Q: The target is a PIN domain-containing protein from Burkholderiaceae, with this sequence: MKALPTISKPVVLPDASVWFSAYAFGWGYRAFSIPAEVLREQLGAADTTRSQLALAFELGRKRISLSIEKCSSADAGERIALRTLDV

The starting binder is a nanobody: DVQLVESGGGLVQPGGSLRLSCAASGFTLSSYAMGWFRQAPGKEREFIGAILANEDKAYYADSEQGRFTISRDNSKNTLYLQMNSLRPEDTAVYYCAKVEDDDAPLIAAEFYDYWGQGTLVTVSS

How does it sit on the target?

A: Mostly against helices. Numbering runs sequentially along each chain rather than by an antibody scheme. Every structure here, and every gain, loss or tie, is computed rather than measured.

In the binder's CDR3, Asp102 forms a salt bridge with target Lys62, and Asp103 forms one with target Arg63. Binder Pro105, Leu106, Ile107, Ala108 and Phe111 cover a largely nonpolar patch that includes target Leu43, Gly44, Leu55, Ala56 and Leu59. The binder's framework Phe47 and CDR2 Tyr59 also rest on target Leu55 and Leu59, while its Asp62 hydrogen-bonds to target Ser51.

Q: The first trial changes binder Pro105 to Gly. What happens?

A: Predicted binding is much weaker. Proline lies against target Leu43 and Arg63, whereas the glycine variant has no reliable placement. Glycine removes the ring's nonpolar surface and frees the backbone, so both packing and loop shape probably suffer. The starting design remains the incumbent, meaning the best so far.

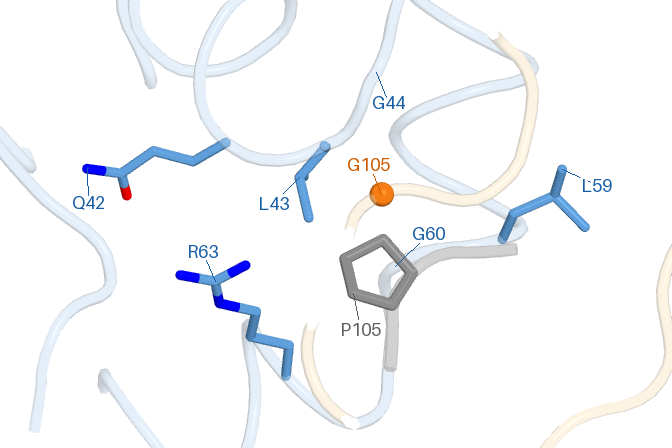
Pro105 to Gly near target Leu43 and Arg63, with the old side chain gray, the new one orange and target residues blue. The close-ups each come from a single predicted structure, whose polar contacts are dashed; only those that persist from model to model count as bonds in the text.

Q: What about Leu52 to Lys together with Ile107 to Pro?

A: The calculation strongly disfavors the pair. Binder Leu52, in CDR2, only grazes target Leu59, while Ile107 meets target Gly44, Leu55, Ala56 and Leu59. No dependable complex emerges afterward. Lysine may bring charge too near a nonpolar surface, and proline may distort CDR3, but their effects cannot be separated.

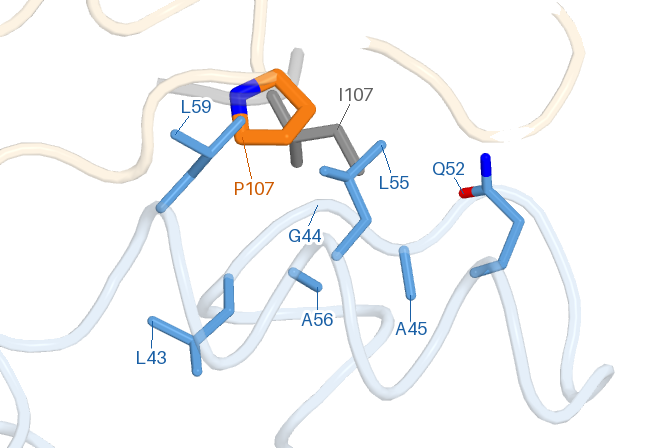
Ile107 to Pro, overlaid on the earlier design's pose near target Gly44, Leu55, Ala56 and Leu59.

Q: And Pro105 to Ala?

A: It underperforms badly in silico. With the ring that touches target Leu43 and Arg63 gone, the binder's position is again uncertain. Alanine is less flexible than glycine yet offers no rescue, which suggests that proline's particular shape or backbone constraint matters.

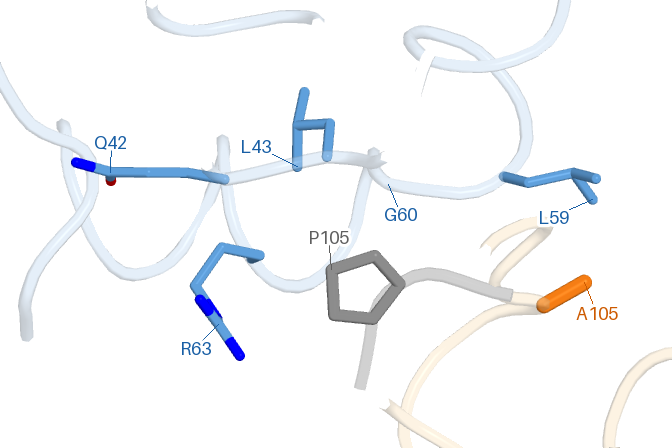
Pro105 to Ala, overlaid on the earlier design's pose beside target Leu43 and Arg63.

Q: How does Tyr59 to Trp with Asp103 to Leu fare?

A: The modelled interface improves, and both replacements enter the incumbent. Binder Trp59 keeps tyrosine's contacts with target Glu58 and Leu59, though not Leu55. Leu103 gives up the salt bridge but packs against target Arg63, retains Lys62 and Leu66, and reaches Val87. Leucine plausibly suits this site because lysine and arginine have long hydrocarbon stems beneath their charges.

Elsewhere, the hydrogen bond from binder Asp62 to target Ser51 disappears, as do the backbone hydrogen bond from Leu106 to target Leu59 and the contact of Ala108 with target Gly44. The net gain belongs to the pair, since neither replacement is tested alone.

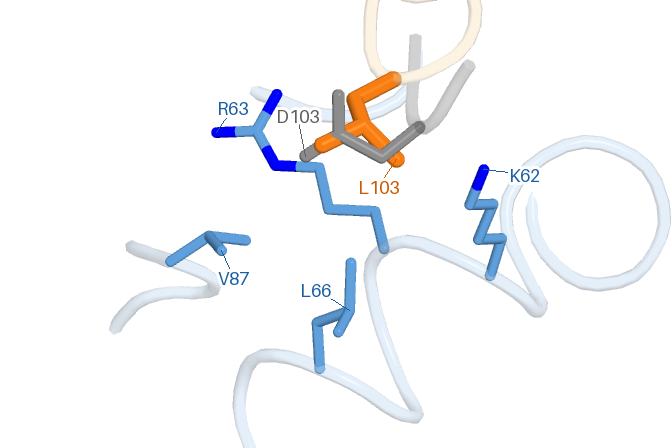
Asp103 to Leu among target Lys62, Arg63, Leu66 and Val87.

Q: From that incumbent, what do Trp59 to Ala and Pro105 to Asn do?

A: They are predicted to destabilize the complex greatly. Binder Ala59 keeps target Leu59 but loses Glu58, and Asn105 touches target Leu43 as proline does. Binder Leu52 settles against target Leu59, and binder Lys57 gains a salt bridge to target Glu58 while approaching the like-charged target Arg61. Losing proline may again be costly, though the smaller side chain at 59 could contribute.

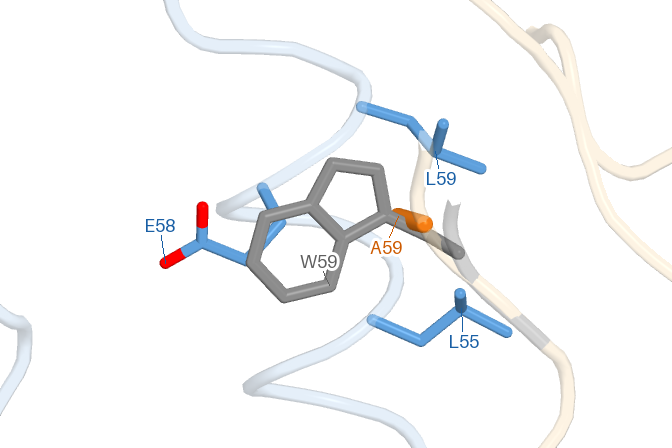
Trp59 to Ala beside target Leu55, Glu58 and Leu59.

Q: What comes of Leu103 to Met?

A: Predicted binding is far weaker. Methionine still meets target Arg63, Leu66 and Val87, but lacks leucine's contact with Lys62. Nonpolar character alone seems insufficient, and branched leucine may fill this site better than a slender, flexible chain.

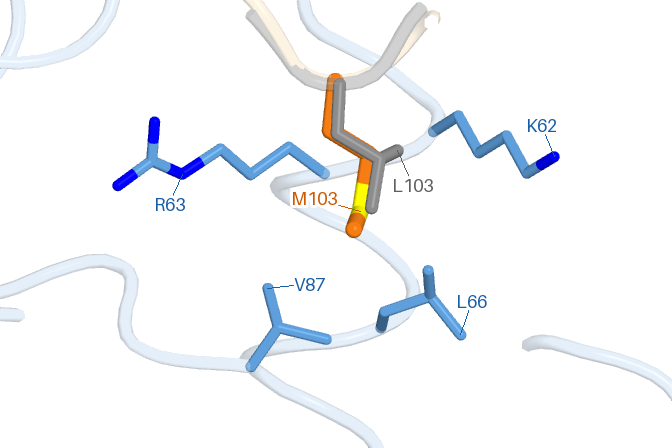
Leu103 to Met with target Lys62, Arg63, Leu66 and Val87.

Q: And Ile107 to Val?

A: It underperforms the incumbent in silico. Isoleucine touches target Gly44, Leu55 and Ala56, while valine, a carbon shorter, no longer reaches Ala56. That extra reach probably makes for a snugger fit.

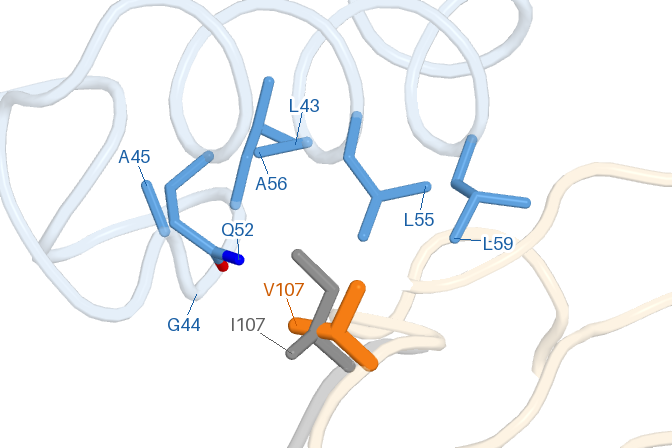
Ile107 to Val near target Gly44, Leu55 and Ala56.

Q: What if Leu52 to Tyr accompanies Ile107 to Val?

A: The modelled interface deteriorates sharply. In the incumbent, binder Leu52 skims target Leu59 and Ile107 sits on the nonpolar patch, but this variant cannot be placed with confidence. Valine alone costs less, so the bulky tyrosine probably adds to the damage, perhaps by crowding.

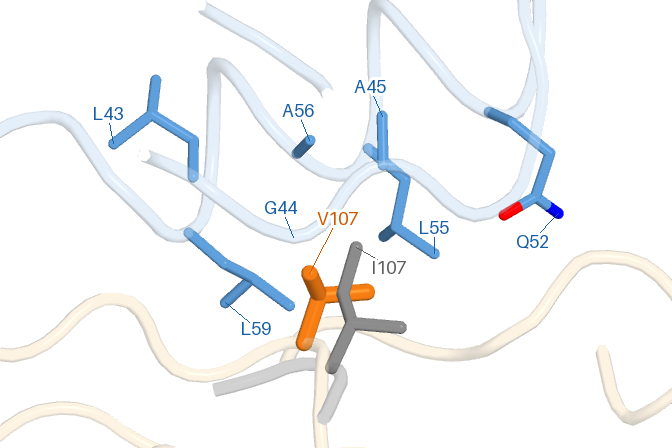
Ile107 to Val in the paired variant, with target Gly44, Leu55, Ala56 and Leu59.

Q: What does Ala108 to Arg do?

A: Predicted binding is much stronger, and Arg108 joins Trp59 and Leu103 in the incumbent. Alanine has no persistent target contact at this stage, whereas arginine lies against Gly44 in a target loop. Glycine leaves its backbone accessible, and a long side chain may span a gap that alanine cannot. No salt bridge appears, and the new contact only partly explains so large a gain.

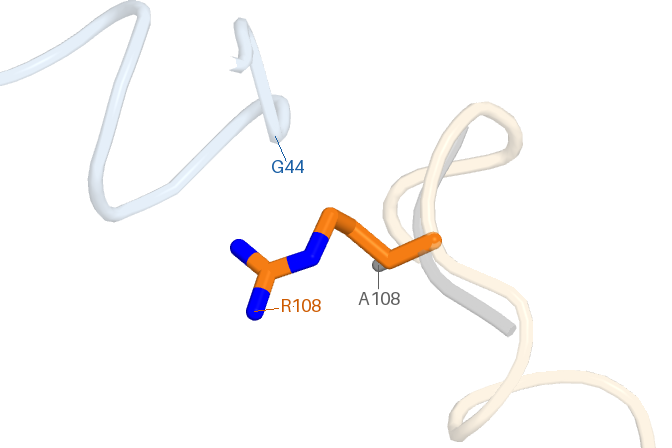
Ala108 to Arg beside target Gly44.

Q: How about Trp59 to Glu?

A: Predicted binding is essentially unchanged, so the incumbent keeps tryptophan. Glutamate touches the same target residues, Glu58 and Leu59, despite bringing its negative charge near that of Glu58. Its carbon stem may supply enough packing, which suggests that an aromatic ring is optional here.

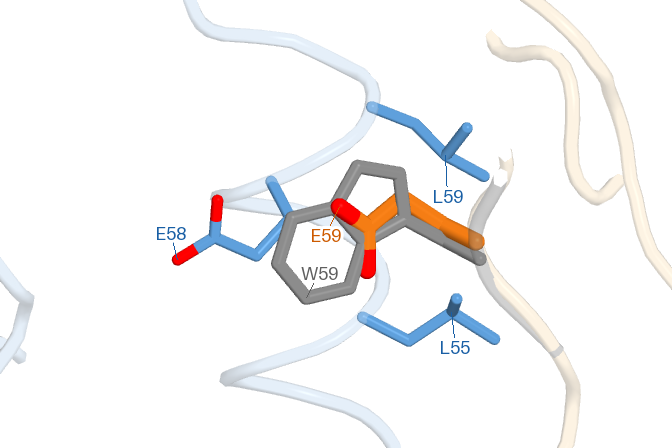
Trp59 to Glu near target Leu55, Glu58 and Leu59.

Q: What follows from Pro105 to Asp with Leu106 to Tyr?

A: This pair is heavily disfavored by the calculation. The incumbent sets Pro105 against target Leu43 and Leu106 against target Leu59, while the variant finds no convincing arrangement. A charge in place of proline and a larger ring beside it could each disturb that nonpolar fit.

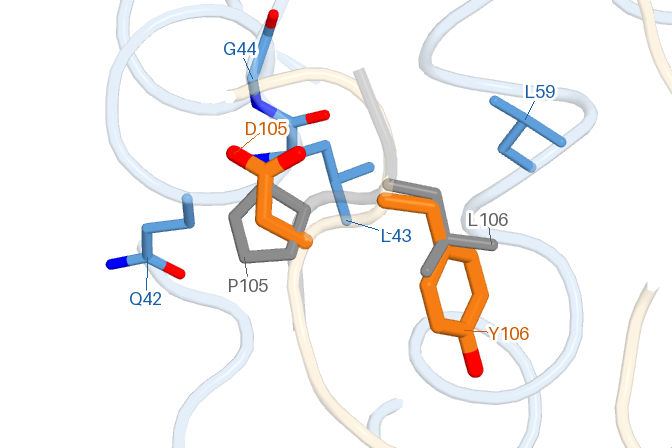
Pro105 to Asp and Leu106 to Tyr, with target Leu43, Gly44 and Leu59.

Q: And Ile107 to Tyr?

A: It is predicted to destabilize the complex severely. Tyrosine keeps isoleucine's contacts with target Gly44, Leu55 and Ala56, adds Ala45 and Leu59, and hydrogen-bonds to the backbone of Gly44 and Ala45. Target Gly44 also gains a contact from binder Pro105 and a hydrogen bond from Arg108, while binder Asp62 trades packing for a hydrogen bond with target Ser51. These contacts do not explain the loss. Fitting the large ring or burying its hydroxyl may cost more than they return.

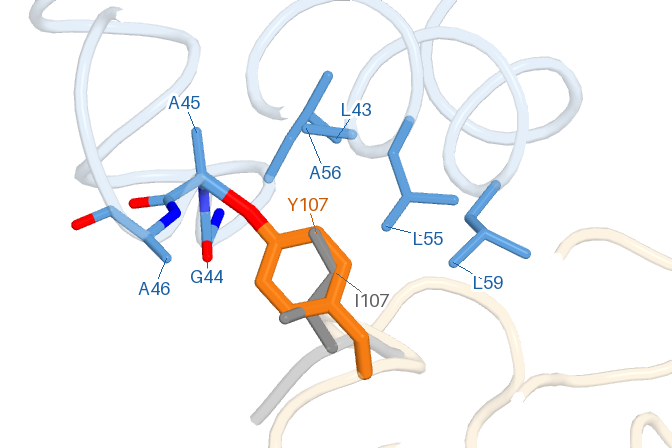
Ile107 to Tyr among target Gly44, Ala45, Leu55, Ala56 and Leu59.

Q: How do Leu103 to Met and Ile107 to Phe perform together?

A: They fall far short of the incumbent in silico. Leu103 normally sits by target Leu66 and Val87, and Ile107 by target Leu55 and Ala56, but the variant's placement is too uncertain to assign contacts. Methionine is already costly alone, so phenylalanine's share is unknown.

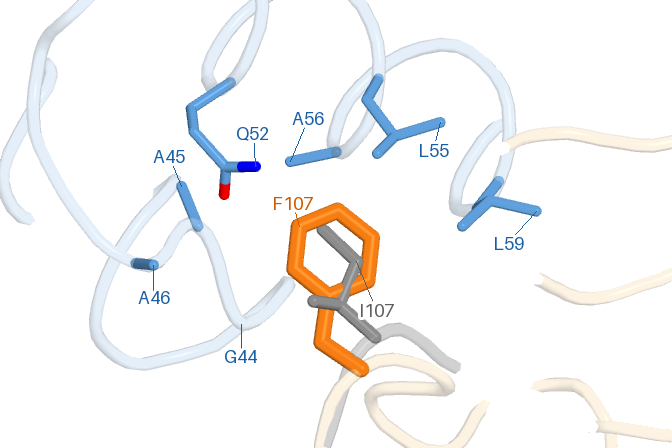
Ile107 to Phe near target Gly44, Leu55, Ala56 and Leu59.

Q: What about Leu106 to Val?

A: Predicted binding is weaker. Both side chains touch target Leu59, so the differences lie nearby. Binder Ile107 gains contact with that same leucine, binder Asp62 switches from packing to hydrogen bonding with target Ser51, and Arg108 comes close to the positive target Arg40. The shorter valine may shift the loop into a less favorable position.

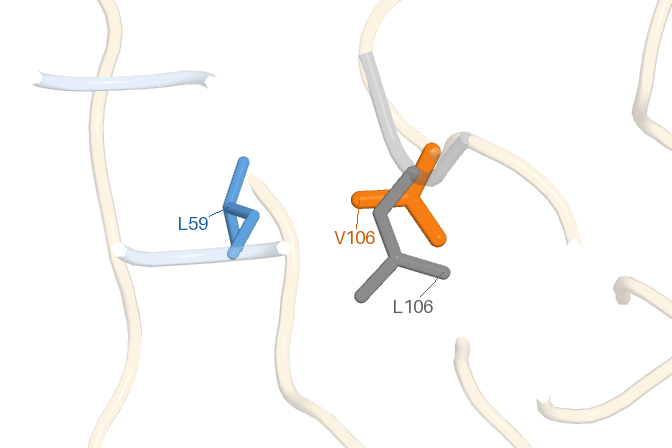
Leu106 to Val beside target Leu59.

Q: What is the result of Leu52 to Thr with Arg108 to Trp?

A: The modelled interface deteriorates greatly. Binder Leu52 rests on target Leu59 in this incumbent, and threonine hardly reaches it. Trp108 keeps arginine's contact with target Gly44, hydrogen-bonds to its backbone and adds target Ala46. Meanwhile, binder Pro105 gains contact with that glycine and Ile107 loses it. Either thinner packing at 52 or a rearranged CDR3 could be responsible.

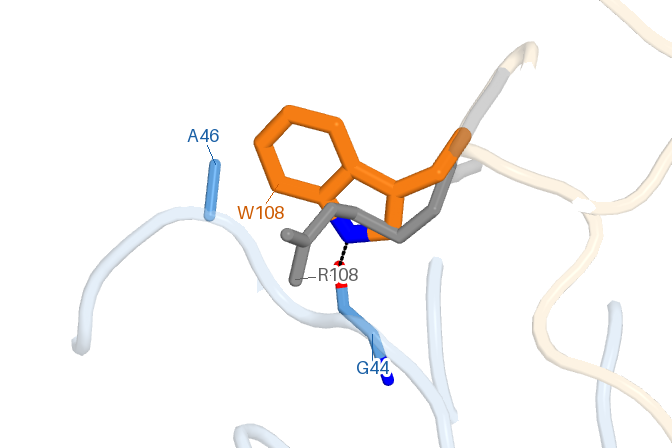
Arg108 to Trp with target Gly44 and Ala46.

Q: And Ala50 to Phe, in the binder's CDR2?

A: The calculation disfavors it by a wide margin. Alanine just brushes target Leu59, and with phenylalanine the binder has no well-defined position. A light contact need not mean spare room, and the ring probably crowds its neighbors.

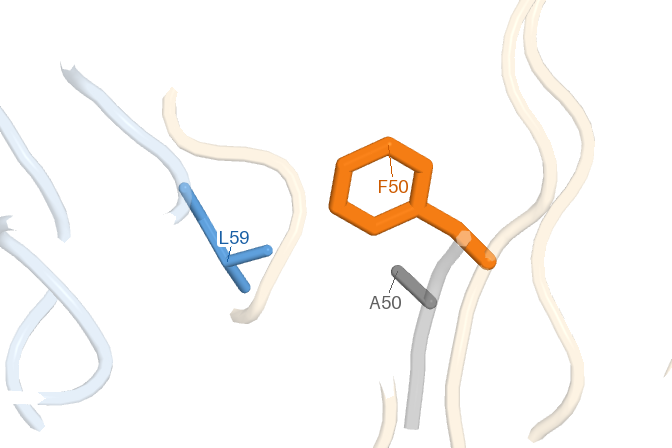
Ala50 to Phe beside target Leu59.

Q: What happens with Leu103 to His and Ile107 to Arg?

A: Predicted binding is much weaker. Leucine's packing around target Leu66 and Val87, and isoleucine's around target Leu55 and Ala56, give way to a complex that cannot be modelled reliably. Both replacements put polar groups where hydrocarbon sits, a plausible mismatch, though neither is isolated.

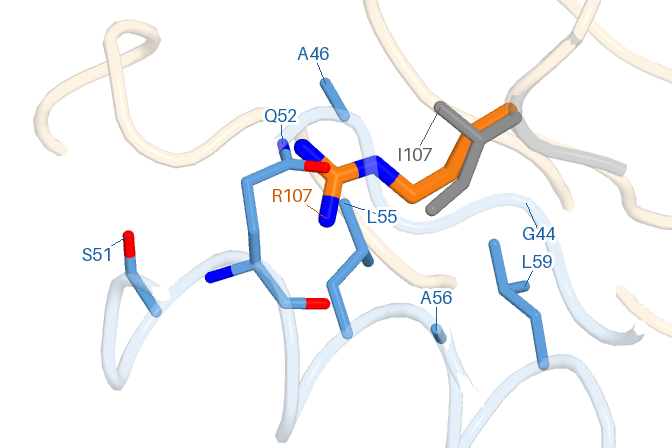
Ile107 to Arg, overlaid on the earlier design's pose near target Gly44, Leu55, Ala56 and Leu59.

Q: Which design is best overall?

A: The one carrying Tyr59 to Trp, Asp103 to Leu and Ala108 to Arg. It far outperforms the start in silico, and its interface is predicted with confidence.

Its sequence is: DVQLVESGGGLVQPGGSLRLSCAASGFTLSSYAMGWFRQAPGKEREFIGAILANEDKAWYADSEQGRFTISRDNSKNTLYLQMNSLRPEDTAVYYCAKVEDDLAPLIRAEFYDYWGQGTLVTVSS

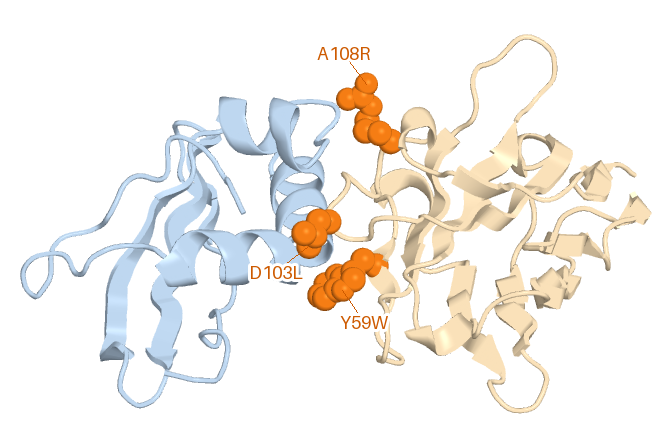
The whole final complex, with the target pale blue, the binder pale orange and side chains that differ from the start as orange spheres.

Q: What does this target want from a binder?

A: The predictions favor a closely fitted, mostly nonpolar CDR3. That means leucine at 103 against target Lys62, Arg63, Leu66 and Val87, proline at 105 on target Leu43, leucine at 106 on target Leu59, and isoleucine at 107 across target Gly44, Leu55 and Ala56. At 108, they favor arginine reaching target Gly44.

Around that core, binder Leu52 touches target Leu59, and binder position 59 accepts tryptophan or glutamate about equally. Binder Phe47 keeps its packing and Asp102 its salt bridge to target Lys62, though neither is varied.

The predictions argue against giving up Pro105, shortening 106 or 107, putting methionine at 103, and adding bulky rings at 50 or 107, and probably at 52. On this surface they favor side chains of fitting size and shape over extra contacts or hydrogen bonds.